Engineer: The target is a TerB family tellurite resistance protein from Marinimicrobia bacterium, possibly just one domain: MREAHDWVEKTLFILFSYAHITDWELADSERSLIQSKTRYIFKHINGDLKKYPSDIIEKKMVKAYQYWNEVKEDSVDEVLSELQAISSEIVSQNWFNSDFAEKLIEFLAEIAKADGVVLESEKFTLVDLANLWKVKPHL

The starting binder is a nanobody: QVQLQESGGGLVQAGGSLRLSCAVSGITVSNTPMYWYRQAPGKQRELVAIIGPTGITYYADSAKGRFTISRDNTKNTVYLQMDNLKPEDTAVYYCNAVIFKREYWGQGTQVTVSS

The predicted pose of the binder on its target:
Amino acid sequence: MREAHDWVEKTLFILFSYAHITDWELADSERSLIQSKTRYIFKHINGDLKKYPSDIIEKKMVKAYQYWNEVKEDSVDEVLSELQAISSEIVSQNWFNSDFAEKLIEFLAEIAKADGVVLESEKFTLVDLANLWKVKPHL
Amino acid sequence: QVQLQESGGGLVQAGGSLRLSCAVSGITVSNTPMYWYRQAPGKQRELVAIIGPTGITYYADSAKGRFTISRDNTKNTVYLQMDNLKPEDTAVYYCNAVIFKREYWGQGTQVTVSS
């Protein structure tokens, strides 16, 4: 049974799933990009960063990566299943609005571009996600 | 490990219909986009249709109105229903998935449309 995860960690699970993770390593550019997006996500969900320890963003990234890694250790299909579950559940959160959903789509597009290769399949995956979140993909 | 196996190809007269099947193992077909591509002799491989996890679909212009992509989650199988077939549809048809930037392809099934 997996440990319960908060919504910053679950939202980061989505971001990690779109990053190109090979041999359990993130590229430096992907790590930096995810860090900046984590600050935005955390602030949107929890409010002012000043109210939290200075290392809160790094702690959330570490915890979210551990979460993603634990699921991946079960199987690739389990990561896909968890991703679909999180992407569906997030819609019901009172802080999840269309502006945030569109921003998140933009983040995922940026992450997909950061690893250097953008496939038509990645583009369609984002269109499908935008449909689930009832927003325009702006791709 | 992810495996894709196409079937249902064959020889058909122009105006006829075929249904292609892609049996999938190693992943759940509703968890990732699934694709049909085709390649005619001497031509580049081209996209035909996509079905996404939510069920949203996309069709290349050459397929619109004649082809329908679908899936049966209980059989973990993706289908391509091809109606009003034309000689130009003659090709090897491939099932495809892309997971974490890895491409998975079936062996292909030949569709031949005679005039």

How does it sit?

Analyst: Mostly against helices. Numbering each chain sequentially, binder CDR1 hydrogen-bonds to target D77, S81 and S121, while CDR2 covers target F124 and D128. In CDR3, binder I99 and F100 lie against target V76, V79 and L80, and binder K101 forms salt bridges with target D115 and E122. All structures and binding outcomes here are computational estimates, not measurements.

Engineer: What does I50Y in CDR2 do?

Analyst: It is predicted to be neutral, so the parent stays. Tyrosine rests on target F124 just as isoleucine does. Binder L47 also reaches that ring, but binder P33 leaves it and binder N31 loses its hydrogen bonds.

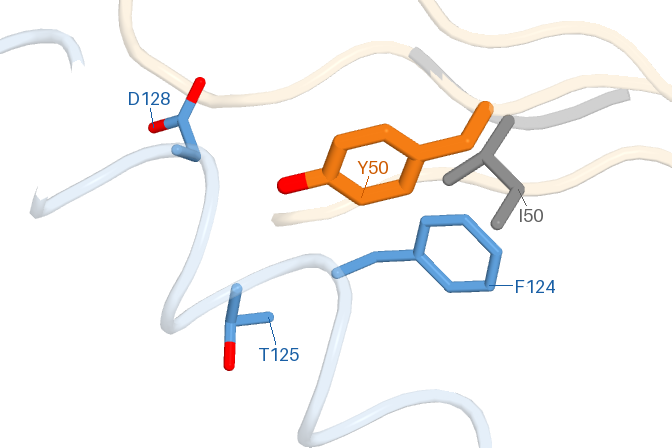
I50Y near target F124, T125 and D128, with the old side chain gray, the new one orange and target residues blue. Throughout, dashed lines are the polar contacts of just the one model drawn; some don't hold up in repeat predictions, and the text doesn't count them.

Engineer: And I56L, also in CDR2?

Analyst: Predicted binding is improved, and this mutant becomes the parent. Isoleucine touches target F124, D128 and N131, whereas leucine keeps only F124. Binder F100 gains target H20, but the contacts don't clearly explain the improvement.

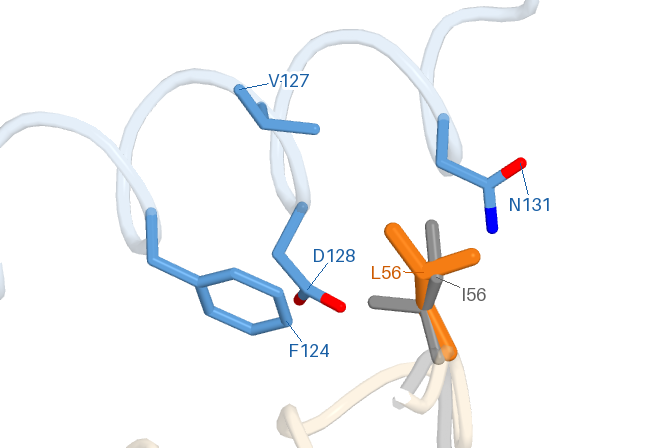
I56L beside target F124, V127, D128 and N131.

Engineer: What about P53Y in CDR2, with I99L and K101F in CDR3?

Analyst: The modelled interaction gets much weaker, with no reliable placement of the binder. In the parent, binder P53 contacts target D128 and binder I99 contacts target L80. Phenylalanine cannot make K101's salt bridges, but any of the three swaps could be responsible.

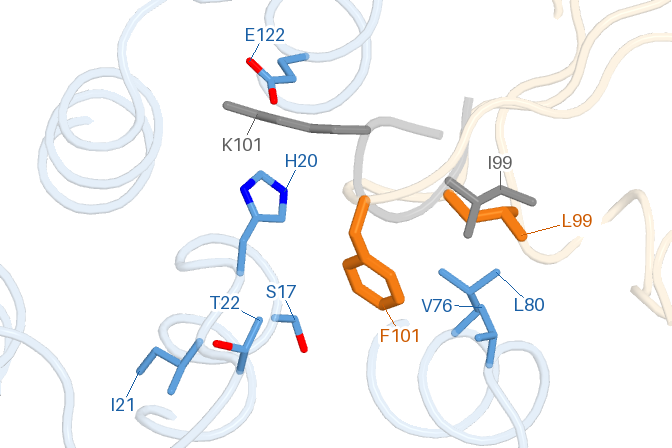
K101F and I99L among target H20, V76, L80 and E122.

Engineer: Suppose G52A in CDR2 comes with K101R?

Analyst: That is expected to hurt badly, and the docking becomes uncertain. Arginine preserves the charge facing target D115 and E122. Binder G52 only grazes target F124 and D128, yet it may have no room for a methyl group. The pair leaves the cause unresolved.

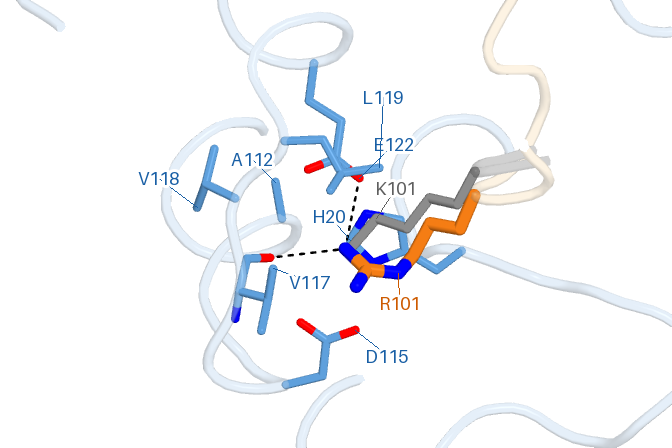
K101R near target H20, D115, V117 and E122.

Engineer: How about N31E in CDR1 with I50W?

Analyst: They are predicted to be strongly deleterious, leaving no dependable pose. Binder N31 hydrogen-bonds to target S81, and glutamate there could be repelled by nearby target D77. Tryptophan might also be too bulky against target F124.

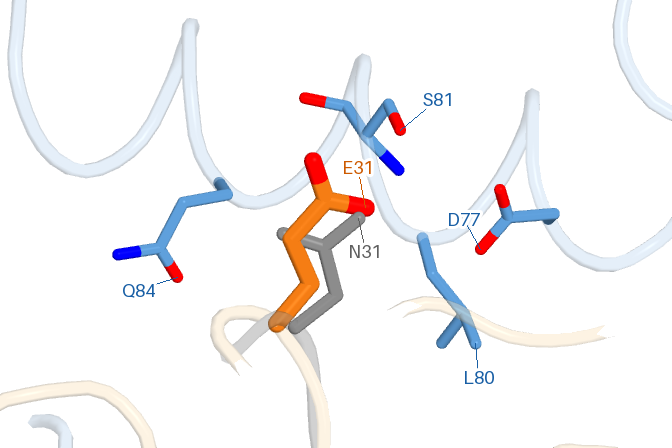
N31E overlaid on the parent's pose, near target D77, L80 and S81.

Engineer: And G55L in CDR2 with K101L?

Analyst: Predicted binding is sharply reduced, and the binder finds no convincing position. Leucine removes the charge at binder 101 and adds bulk at binder 55, where glycine just brushes target D128. Either might matter.

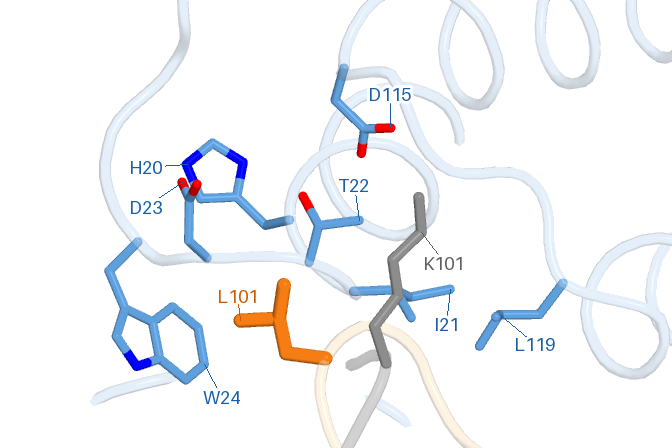
K101L overlaid on the parent's pose, near target H20, I21, T22 and D115.

Engineer: What happens with L56R and F100L?

Analyst: Predicted binding is essentially unchanged, so the parent stays. Binder R56 adds a salt bridge to target D128 and a hydrogen bond to the target F124 backbone, but binder T54 loses its bonds to D128. Binder L100 keeps target V76 and V79, trading H20 and I21 for W68. Gains and losses may cancel.

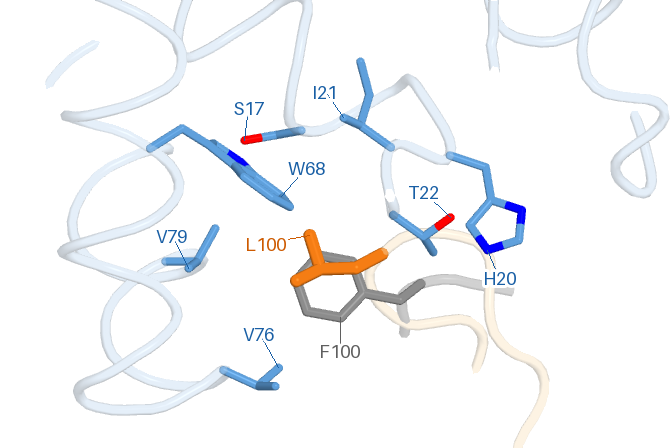
F100L among target H20, I21, W68, V76 and V79.

Engineer: What about G55N with K101Y?

Analyst: The modelled interaction gets stronger, and both swaps carry forward. Binder N55 hardly reaches target D128, like the glycine before it. Binder Y101 gives up both salt bridges and leans on target H20, so that charge is not indispensable. New packing by binder T32, L56 and Y58 on target L80, V127 and F124, respectively, may compensate.

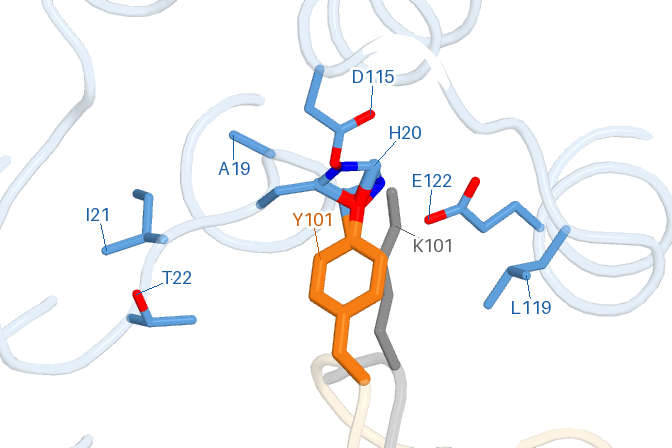
K101Y near target H20, D115 and E122.

Engineer: And N31H and P53V, together with Y101K?

Analyst: These are expected to help, giving a new parent. Binder H31 keeps asparagine's contact with target L80 and adds a hydrogen bond to target D77. Binder V53 packs against target Q84 and bonds through its backbone to target D128, both of which proline scarcely touches. Lysine restores the salt bridges. All three gain contacts, so none gets sole credit.

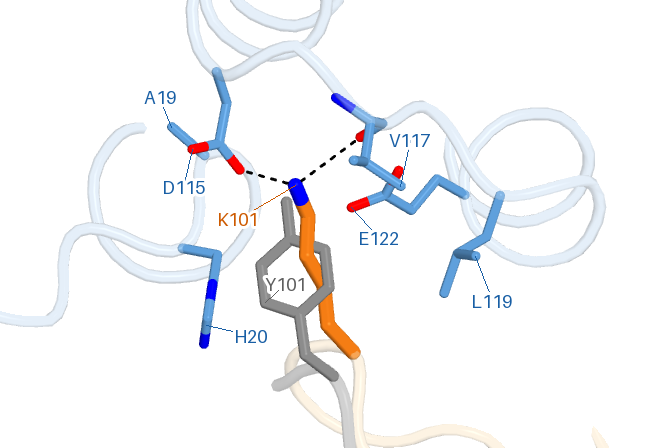
Y101K near target H20, D115, V117 and E122.

Engineer: What do T32W and Y35L do in CDR1?

Analyst: The pair is predicted to be beneficial and joins the parent. Threonine hardly meets target L80, whereas tryptophan spreads across target Y18, L80, L83 and T125. Binder L35 keeps tyrosine's contact with target S121. Covering that largely hydrophobic patch is a plausible reason, though the swaps aren't separated.

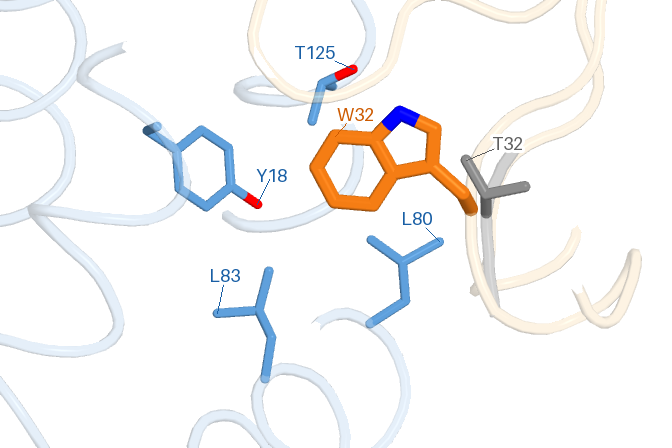
T32W against target Y18, L80, L83 and T125.

Engineer: How about T28F, L35R and G52D?

Analyst: They are expected to hurt severely, and no trustworthy pose emerges. Phenylalanine lacks the hydroxyl that binder T28 offers target D77. Arginine puts a long, charged chain by target S121, and aspartate brings negative charge near target D128. Each is a possible cause.

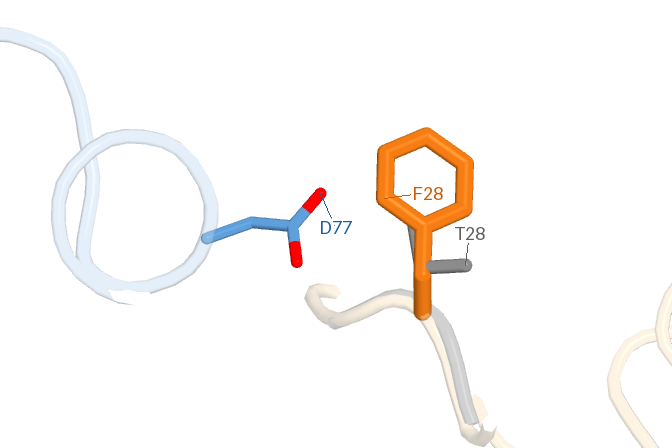
T28F overlaid on the parent's pose, beside target D77.

Engineer: And P33T alone, in CDR1?

Analyst: Predicted binding is greatly reduced. Proline contacts target F124 and T125, while threonine keeps only F124. Binder I27 loses target D77 and L80, and binder W32 loses target Y18, although binder F100 gains contacts. Proline's rigidity may hold the loop in shape.

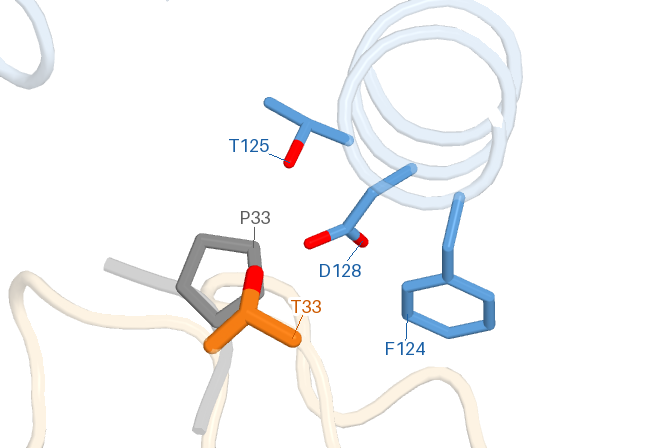
P33T beside target F124, T125 and D128.

Engineer: What does H31I do?

Analyst: The modelled interaction gets far weaker. Isoleucine still touches target D77, L80 and S81, but cannot replace histidine's hydrogen bond to D77. Binder W32 makes that bond instead and leaves target Y18 and L83, which suggests histidine helps seat its neighbor.

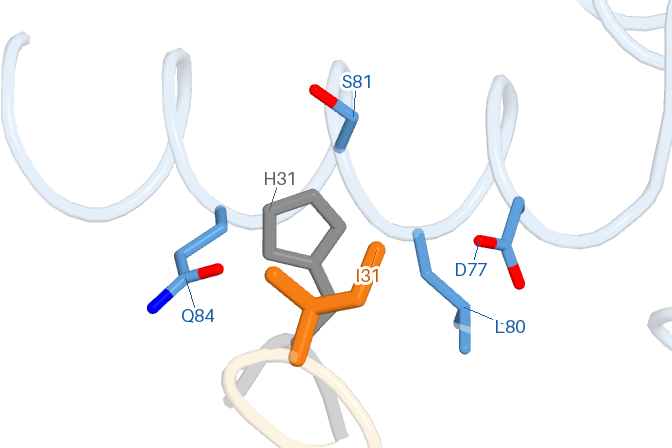
H31I near target D77, L80, S81 and Q84.

Engineer: What about Y58S in CDR2 with V98R in CDR3?

Analyst: This mutant is predicted to be deleterious. Serine still meets target F124, with less surface to offer, and arginine largely gives up valine's packing on target L119 and S121. Binder W32 also slips off target Y18. Poorer nonpolar packing may be the cost.

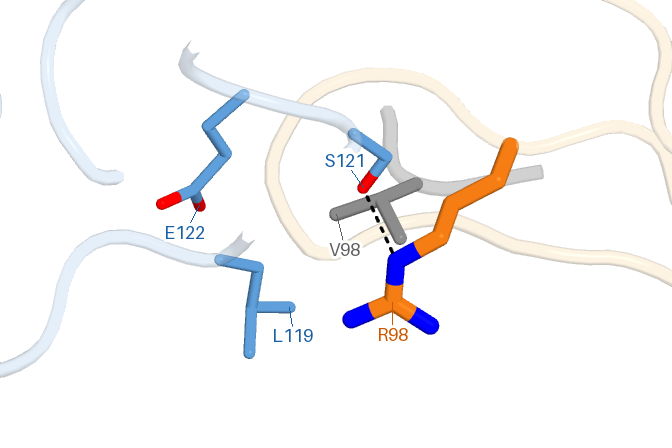
V98R near target L119, S121 and E122.

Engineer: And N55G with K101R?

Analyst: The pair is predicted to be neutral, and the parent stays. Neither residue at binder 55 holds a steady contact, and arginine keeps lysine's salt bridges to target D115 and E122. Its tolerance here points to G52A in the earlier arginine mutant, though that parent differs.

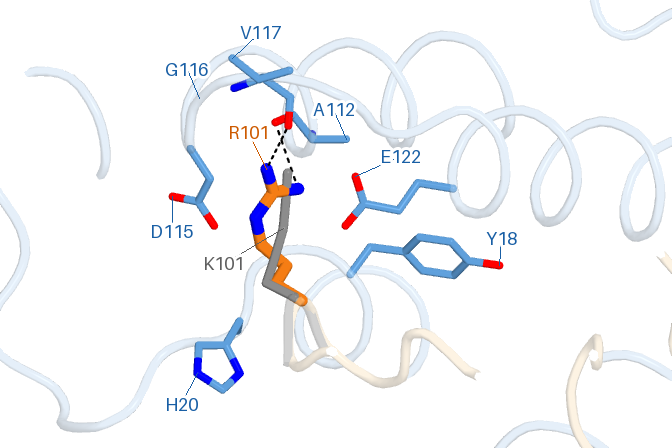
K101R among target H20, A112, D115, V117 and E122.

Engineer: What happens with G52Y and T54R?

Analyst: Predicted binding is drastically reduced, with no credible pose. Binder T54 hydrogen-bonds to target D128 and N131 and touches target L132, a fit that long arginine may disrupt. Tyrosine at binder 52 may crowd target F124 and D128.

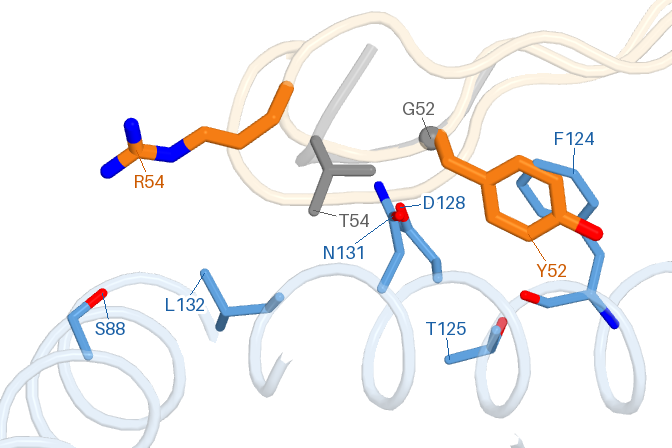
T54R and G52Y overlaid on the parent's pose, near target F124, D128, N131 and L132.

Engineer: Which design comes out best?

Analyst: The one carrying N31H, T32W, Y35L, P53V, G55N and I56L. Its modelled interface is confident, and predicted binding is greatly improved over the start: QVQLQESGGGLVQAGGSLRLSCAVSGITVSHWPMLWYRQAPGKQRELVAIIGVTNLTYYADSAKGRFTISRDNTKNTVYLQMDNLKPEDTAVYYCNAVIFKREYWGQGTQVTVSS

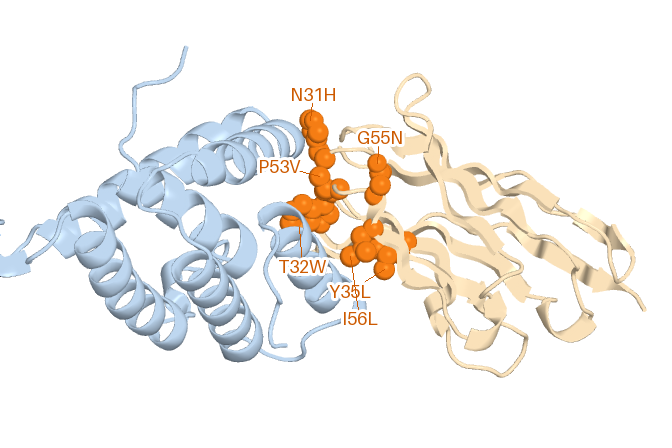
The final complex, with the target pale blue, the binder pale orange and side chains that differ from the start as orange spheres.

Engineer: So what does this target want from a binder?

Analyst: The predictions favor hydrophobic packing bordered by hydrogen bonds. In CDR1, that means binder T28 and H31 bonding to target D77, a large aromatic at binder 32 over target Y18, L80 and L83, and proline at binder 33. Swaps of H31 and P33 give the clearest evidence, since each is made alone.

In CDR2, they favor binder I50, L56 and Y58 around target F124, with compact V53 and T54 bonding to target D128. In CDR3, nonpolar binder residues 98 to 100 cover target L119, V76, V79 and L80. Lysine or arginine at binder 101 suits target D115 and E122, although tyrosine also appears in a mutant with improved predicted binding.

Avoid isoleucine at binder 31 and threonine at binder 33, and be wary of acids near target D77 or D128 and of arginine at binder 98. Keep glycine at binder 52: every mutant replacing it has far weaker predicted binding, though each carries other swaps too.